Interviewer: The target is thioredoxin domain-containing protein 17, from jawed vertebrates, and the binder is a nanobody.

Target sequence: MARYEEVSVSGFEEFHRAVEQHNGKTIFAYFTGSKDAGGKSWCPDCVQAEPVVREGLKHISEGCVFIYCQVGEKPYWKDPNNDFRKNLKVTAVPTLLKYGTPQKLVESECLQANLVEMLFSED

Starting nanobody: EVQLVESGGGVVQPGGSLRLSCVASRIIIKDAVMAWYRQTPGNQRDWLATIFPNRKNLYADSVKGRFTVSRDNAKNTVYLQMNSLRPEDTALYYCRDFLLGYWGQGTLVTVSS

Modelled complex:
Amino acid sequence: MARYEEVSVSGFEEFHRAVEQHNGKTIFAYFTGSKDAGGKSWCPDCVQAEPVVREGLKHISEGCVFIYCQVGEKPYWKDPNNDFRKNLKVTAVPTLLKYGTPQKLVESECLQANLVEMLFSED
Amino acid sequence: EVQLVESGGGVVQPGGSLRLSCVASRIIIKDAVMAWYRQTPGNQRDWLATIFPNRKNLYADSVKGRFTVSRDNAKNTVYLQMNSLRPEDTALYYCRDFLLGYWGQGTLVTVSS
Repeated sequence: MARYEEVSVSGFEEFHRAVEQHNGKTIFAYFTGSKDAGGKSWCPDCVQAEPVVREGLKHISEGCVFIYCQVGEKPYWKDPNNDFRKNLKVTAVPTLLKYGTPQKLVESECLQANLVEMLFSED
Repeated sequence: EVQLVESGGGVVQPGGSLRLSCVASRIIIKDAVMAWYRQTPGNQRDWLATIFPNRKNLYADSVKGRFTVSRDNAKNTVYLQMNSLRPEDTALYYCRDFLLGYWGQGTLVTVSS
């Protein structure tokens, strides 16, 4: 059983602090639409992809970090000048990526269990 | 290739101040997200501060209120102003381009009496 650390963050500032606090480790990040006070996400595709991503975590390597990042409210996410788009070049939700590398899965790719497994398994 | 050159390190007494510089070539500082780190032997690099072109800068709790990051776009240079220095601030200090991941060679800061 691989031991990994999971960190849940909301918004760009918390995400930035999380990646910098785990500098030197292998980091995977899942970007998802934020949930309202009742726990409902504005991003149905993100909700559909989440269990596929969760199943794929079983293949993650020892000592990795998984960051679950709620990107903010829908109007903020749709702003082309939001911090994620400008500073991270994350332009779609859901997105699952290996931080600091070009390896990422966007939108419907996050629904493909084989692609998710490959992302978590590769160095 | 991108080059980052840190300078301004030295020996200073506790409570003193230093300003570090990071001069960049082949990258435009005005549009870059730049960060400062420090490292002691045998330890991983600790994040200190990040300067953004388009939002408020961020600081690690350990240096908040004592360190200030800034930039001079005309000189293509990022600065780290370090005040109220303590012996635990003794380290090799690095700047880094956030997206491209380039590191400088580092500049040594020693805080001792």

Where do they meet?

Designer: On the target's helical residues Phe12 to Glu20 and Asp83 to Leu88, plus loop residues including Lys89 and Tyr99. Numbering is sequential along each chain, with no antibody scheme. Every structure and binding outcome here is computed, and none is measured.

Interviewer: With the starting design as incumbent, how does Pro53Ile/Asn54Ser/Lys56Pro, in CDR2, alter the interaction?

Designer: It is predicted to be greatly diminished. In the incumbent, Asn54 rests against target Lys86 and hydrogen-bonds to Asn87, while binder Pro53 grazes Asn87 and Lys56 has no lasting contact. The variant has no reliable pose, so the cause is unclear.

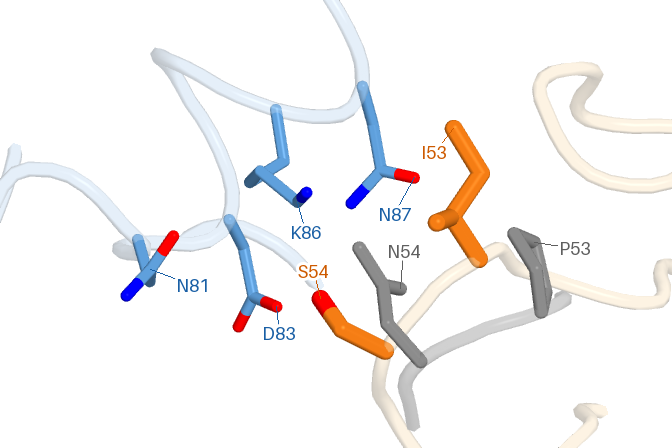
Asn54Ser and Pro53Ile near target Lys86 and Asn87, with old side chains gray, new ones orange and target residues blue. Dashes in these pictures mark polar contacts in a single prediction; only those that persist from model to model count as bonds in the text.

Interviewer: Is binding gained or reduced with Asn54Ser/Arg55His/Tyr59Gln?

Designer: Sharply reduced, the prediction says, with no dependable pose. Binder Arg55 lies against target Phe12 and forms salt bridges with Glu13 and Asp83. Shorter, mostly neutral histidine probably cannot replace it, though the other changes may contribute.

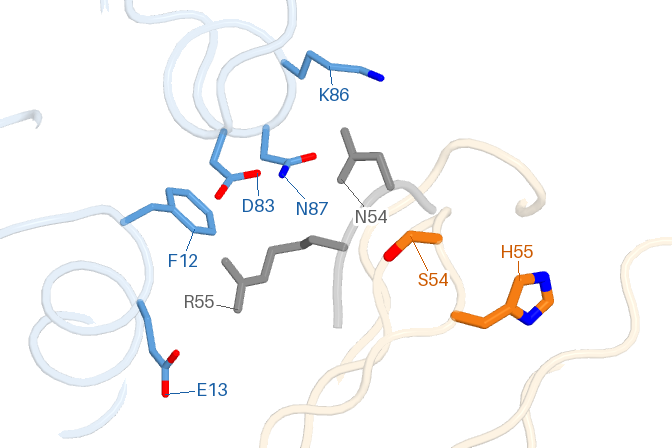
Arg55His and Asn54Ser, laid onto the incumbent's pose, near target Phe12, Glu13, Asp83 and Asn87.

Interviewer: Does Asn54His/Tyr59Phe/Leu99Asp represent an improvement?

Designer: No, predicted binding is neither better nor worse. His54 gives up the hydrogen bond to target Asn87, which suggests it is dispensable. Phe59 keeps the backbone bond to target Arg17, and Asp99 loses only glancing CDR3 contacts.

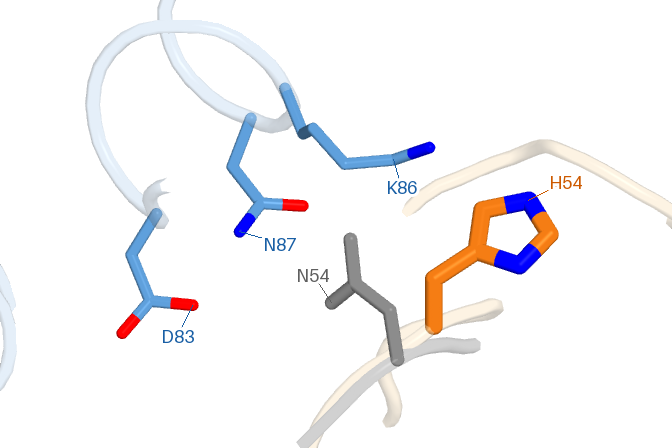
Asn54His near target Asp83, Lys86 and Asn87.

Interviewer: Would Phe52Leu bind less well than the incumbent?

Designer: Yes, far less well in the prediction, and no convincing pose emerges. Phe52, in CDR2, touches target Phe12, His16 and Asn87, spanning both helical stretches. Leucine presumably lacks the broad, flat surface to do that.

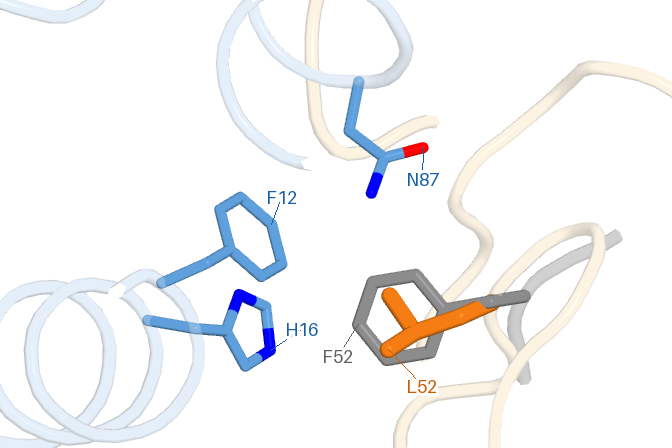
Phe52Leu beside target Phe12, His16 and Asn87.

Interviewer: How does Arg55Gly/Leu58Arg/Phe98Trp alter the interaction?

Designer: The modelled interaction is diminished. Arg58 adds a salt bridge to target Glu13. Trp98, in CDR3, retains phenylalanine's contacts with target His16, Leu88 and Tyr99, reaches Phe12, Phe15 and Val19, and hydrogen-bonds to Glu20 and Tyr99. But Gly55 forfeits both of Arg55's salt bridges, which may outweigh those gains.

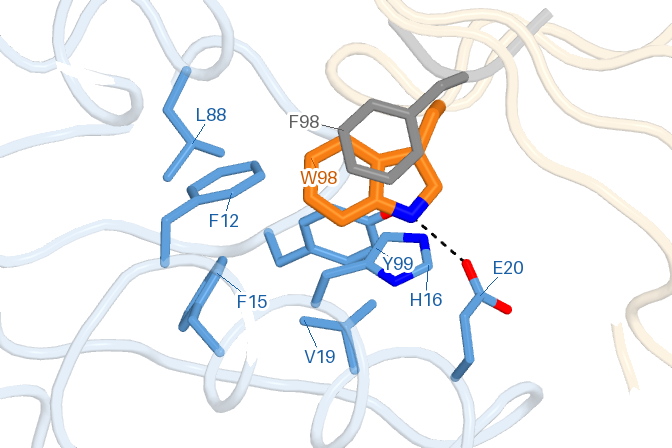
Phe98Trp among target Phe12, Phe15, His16, Val19, Glu20, Leu88 and Tyr99.

Interviewer: Is binding gained or reduced with Phe52Tyr/Asn54Arg/Arg55Asp/Tyr59Trp?

Designer: Heavily reduced, by prediction, with no trustworthy pose. Asp55 would face the target's acidic Glu13 and Asp83, and Tyr52 would add a hydroxyl at a closely packed spot. Either could hurt, but the changes cannot be separated.

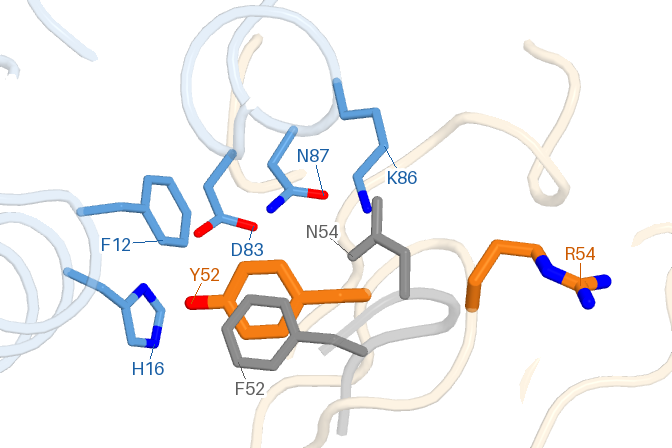
Phe52Tyr and Asn54Arg near target Phe12, His16, Lys86 and Asn87.

Interviewer: Does Lys30Ser/Asn54Lys/Phe98Trp improve binding?

Designer: Yes, a predicted improvement, and it becomes the incumbent. Binder position 30 makes no stable contact either way, and Lys54 puts a like charge near target Lys86. Trp98 adds packing against target Phe12 and hydrogen bonds to Glu20 and Tyr99, now with binder Arg55 intact. The larger ring is the likeliest contributor, though it isn't isolated.

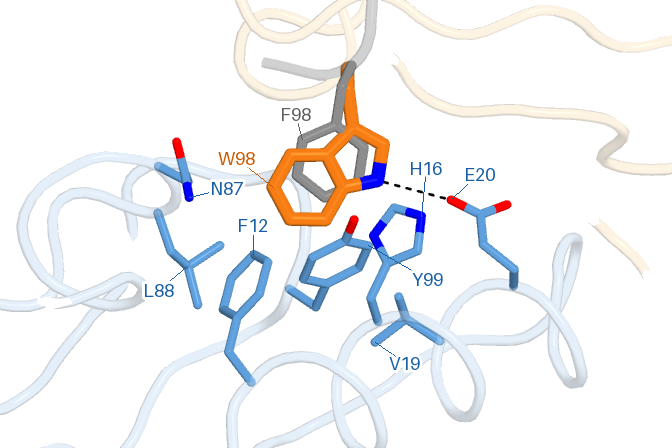
Phe98Trp with target Phe12, His16, Glu20, Leu88 and Tyr99.

Interviewer: Would Thr50Ser/Pro53Ala/Leu58Pro/Tyr59Phe bind less well?

Designer: Yes, it is expected to bind much less well, and its placement is uncertain. Binder Thr50 hydrogen-bonds to target His16, and both it and Leu58 pack against that ring. Serine removes a methyl group and proline may distort the strand, plausibly weakening this support.

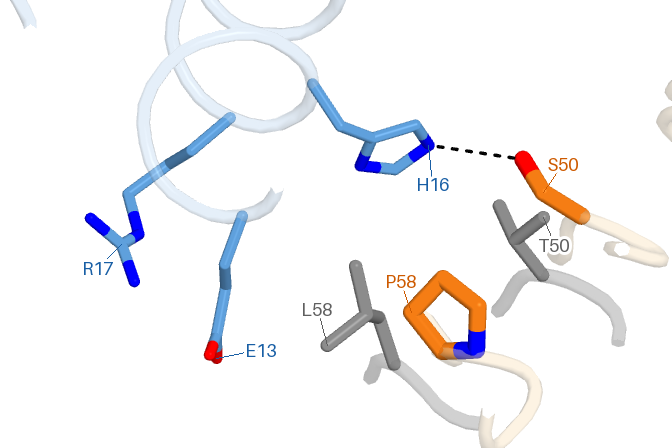
Leu58Pro and Thr50Ser near target Glu13, His16 and Arg17.

Interviewer: What does Val33Gln/Tyr59Asp/Trp98His/Leu99Trp do to the interaction?

Designer: It greatly weakens it in the model. Of Trp98's target partners, the smaller His98 keeps only Tyr99. Gln33 loosens the contact with target Asn87, and Trp99 loses the packing against target Leu88 and Lys89. Asp59 retains its backbone bond, so lost packing seems the likelier cause.

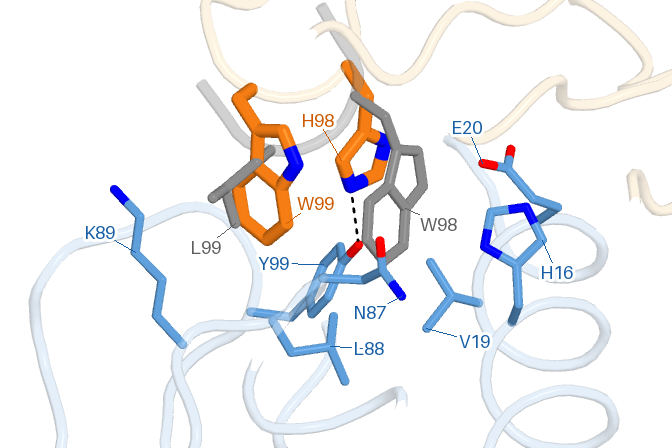
Trp98His and Leu99Trp near target His16, Glu20, Leu88, Lys89 and Tyr99.

Interviewer: Is binding gained or reduced with Pro53Ile alone?

Designer: Gained, according to the prediction, so this is the new incumbent. Where proline only brushes target Asn87, isoleucine packs against it and makes a backbone hydrogen bond, perhaps because it has the amide hydrogen proline lacks. Binder Trp98 also reaches target Phe15, while Tyr59 lets go of target Arg17. Pro53Ile's earlier showing probably reflects the surrounding sequence.

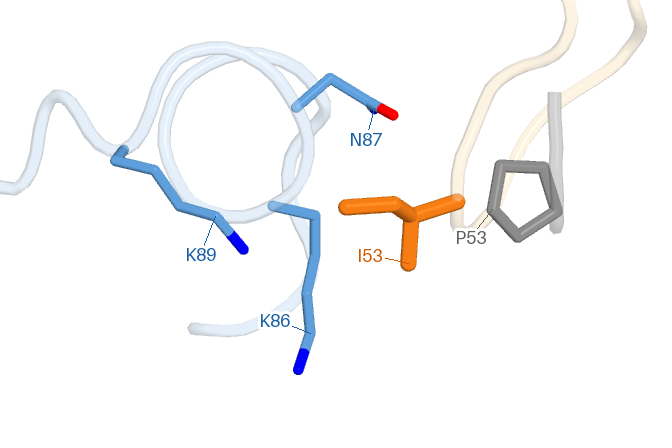
Pro53Ile beside target Lys86, Asn87 and Lys89.

Interviewer: Is Leu99Pro an improvement?

Designer: No, computed binding is about level, and leucine stays. Proline keeps the contact with target Leu88 and adds Tyr99, but loses Lys89 and a backbone hydrogen bond with Gly100. The trade appears to balance.

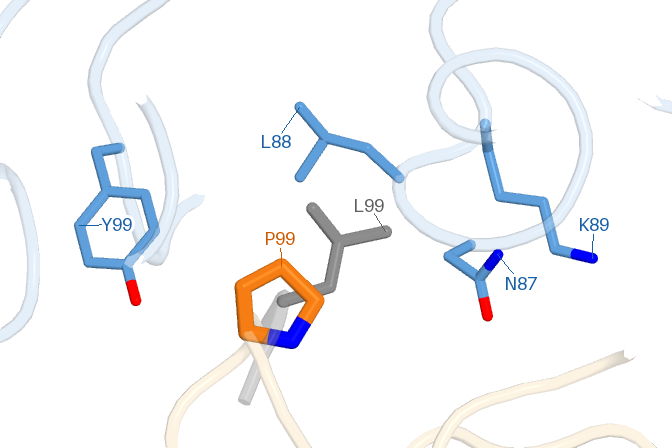
Leu99Pro near target Leu88, Lys89 and Tyr99.

Interviewer: Would Ile28Asp/Lys56Pro/Asn57Pro/Leu58Arg bind less well?

Designer: No, it is predicted to bind better, and takes over as incumbent. Arg58 preserves leucine's packing against target Glu13 and His16 and adds a salt bridge to Glu13. Binder Asp31 gains a backbone bond to target Lys89, and Leu100 meets target Pro102. The other changed residues stay off the target, but the prolines might stiffen CDR2, so arginine cannot take sole credit.

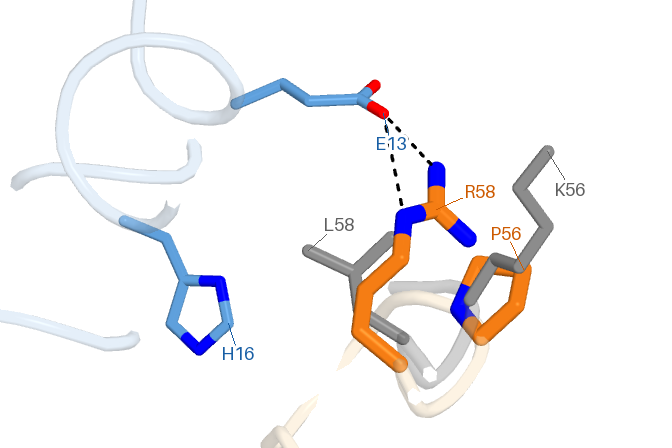
Leu58Arg and Lys56Pro with target Glu13 and His16.

Interviewer: How does Arg58Ser/Leu99Tyr/Leu100Ser alter the interaction?

Designer: The predicted interaction is much diminished. Ser58 loses the salt bridge to target Glu13, and Ser100 the packing against target Pro102. The binder's new Tyr99 contacts target Leu88, Tyr99, Gly100 and the Thr101 backbone, apparently without compensating.

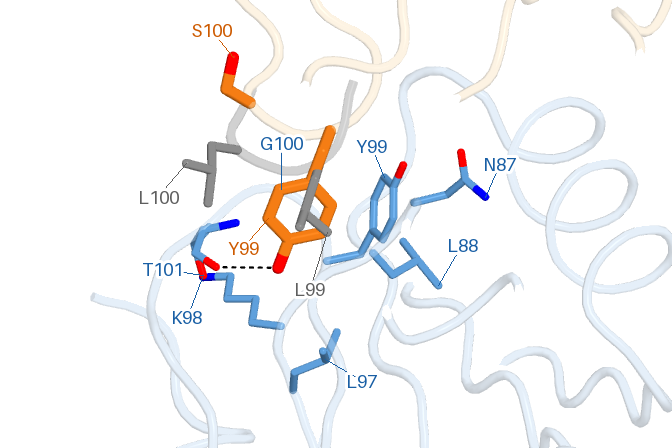
Leu99Tyr and Leu100Ser near target Leu88, Tyr99, Gly100 and Thr101.

Interviewer: Is binding gained or reduced with Lys54Asp?

Designer: Neither; it is essentially unchanged in the model, and lysine stays. Aspartate turns packing against target Lys86 into a salt bridge. That looks attractive, but a charge pair exposed to water often gains little, which may apply here.

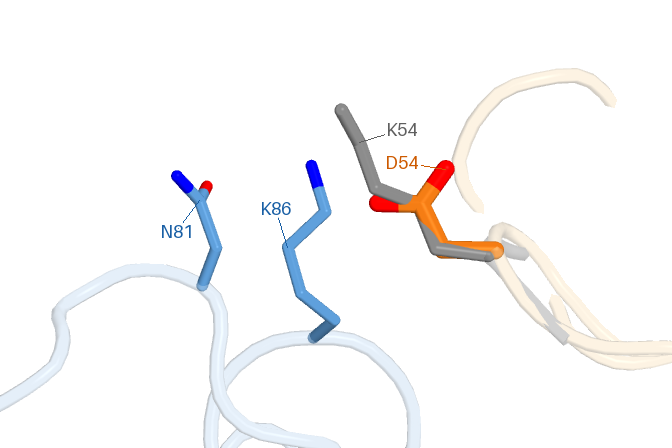
Lys54Asp near target Asn81 and Lys86.

Interviewer: Does Val33Tyr/Lys54Tyr/Gly101Ala represent an improvement?

Designer: No, a large predicted regression, without a settled pose. Val33, in CDR1, sits against target Asn87, where tyrosine may be too bulky. Tyr54 next to target Lys86, or Ala101 near target Gly100, could also contribute.

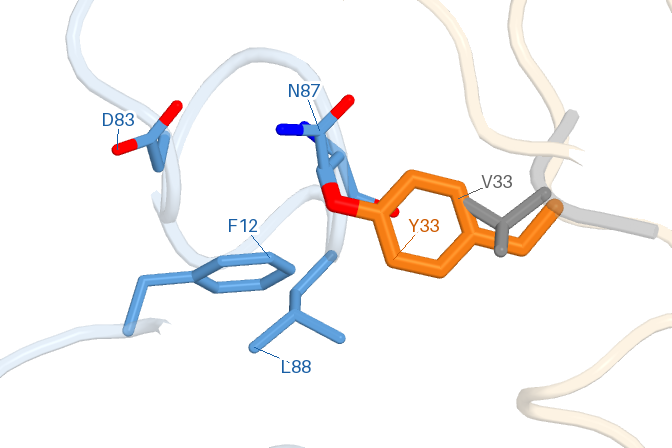
Val33Tyr near target Phe12, Asp83, Asn87 and Leu88.

Interviewer: Would Trp98Thr bind less well?

Designer: Yes, its expected binding is far weaker. Tryptophan covers target Phe12, Phe15, His16, Val19, Leu88 and Tyr99 and hydrogen-bonds to Glu20 and Tyr99, whereas threonine only skims Tyr99 and Gly100. Framework Tyr37 also loses its bond to target Glu20. This lone change suggests that the largely hydrophobic pocket needs filling.

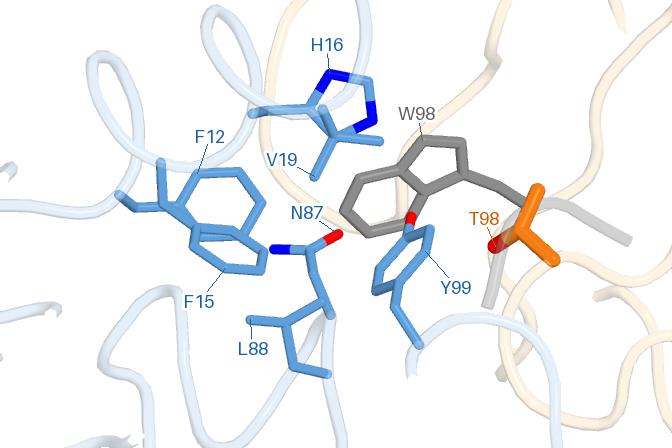
Trp98Thr among target Phe12, Phe15, His16, Val19, Leu88 and Tyr99.

Interviewer: How does Arg58Pro/Arg96His/Leu99Gly/Gly101Leu affect the interaction?

Designer: It is predicted to suffer badly, and no credible pose remains. Pro58 cannot form a salt bridge with target Glu13, and Gly99 has no side chain to lay against target Leu88 and Lys89. Binder positions 96 and 101 make only slight contact in the incumbent, but could shape CDR3.

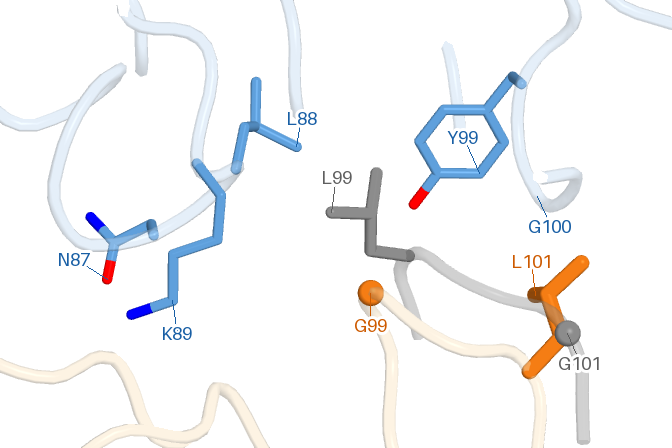
Leu99Gly and Gly101Leu near target Leu88, Lys89, Tyr99 and Gly100.

Interviewer: Is binding gained or reduced with Asp31Phe?

Designer: Strongly reduced in the prediction, which cannot place the variant with confidence. In the incumbent, Asp31 of CDR1 holds target Lys89 by a salt bridge and a backbone hydrogen bond. Phenylalanine removes the charge and adds bulk, and either could explain the loss.

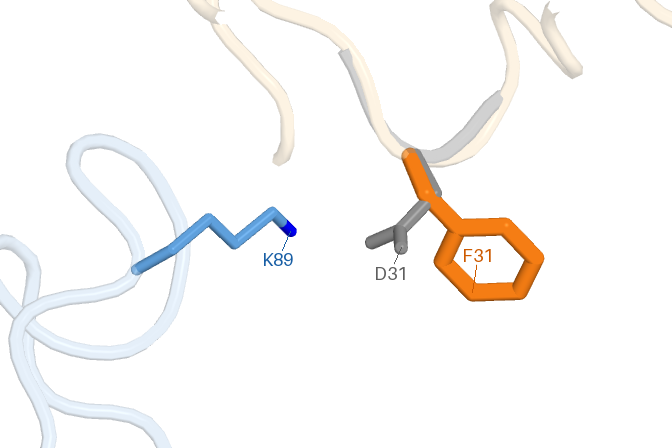
Asp31Phe, laid onto the incumbent's pose, beside target Lys89.

Interviewer: Which design comes out best overall?

Designer: The one carrying Ile28Asp/Lys30Ser/Pro53Ile/Asn54Lys/Lys56Pro/Asn57Pro/Leu58Arg/Phe98Trp. It is predicted to bind far better than the start, with a confidently modelled interface.

Final sequence: EVQLVESGGGVVQPGGSLRLSCVASRIDISDAVMAWYRQTPGNQRDWLATIFIKRPPRYADSVKGRFTVSRDNAKNTVYLQMNSLRPEDTALYYCRDWLLGYWGQGTLVTVSS

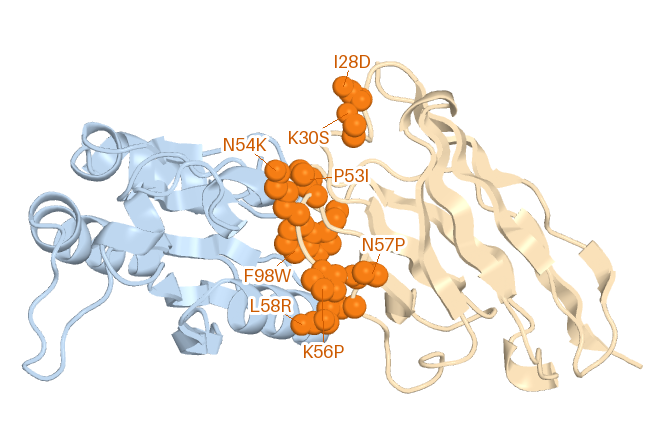
The final complex, target pale blue and binder pale orange, with side chains that differ from the start as orange spheres.

Interviewer: So what does this target want from a binder?

Designer: The predictions favor two aromatic anchors: binder Trp98 in the pocket lined by target Phe12, Phe15, Val19, Leu88 and Tyr99, and binder Phe52 across target Phe12, His16 and Asn87. Around them, they favor arginines at binder positions 55 and 58 facing the target's acidic patch, Asp31 paired with target Lys89, and Ile53 against target Asn87. The framework supports these, with Trp47 against target His16 and Tyr37 bonded to target Glu20, as does CDR2's Thr50 on His16.

Binder positions 54 and 99 tolerate several side chains, and an extra salt bridge at 54 brings no predicted gain. The predictions argue against shrinking either anchor or putting a bulky hydrophobic residue at 31. Less certainly, since these changes come in groups, they also disfavor losing either arginine, enlarging Val33 or placing proline at 58.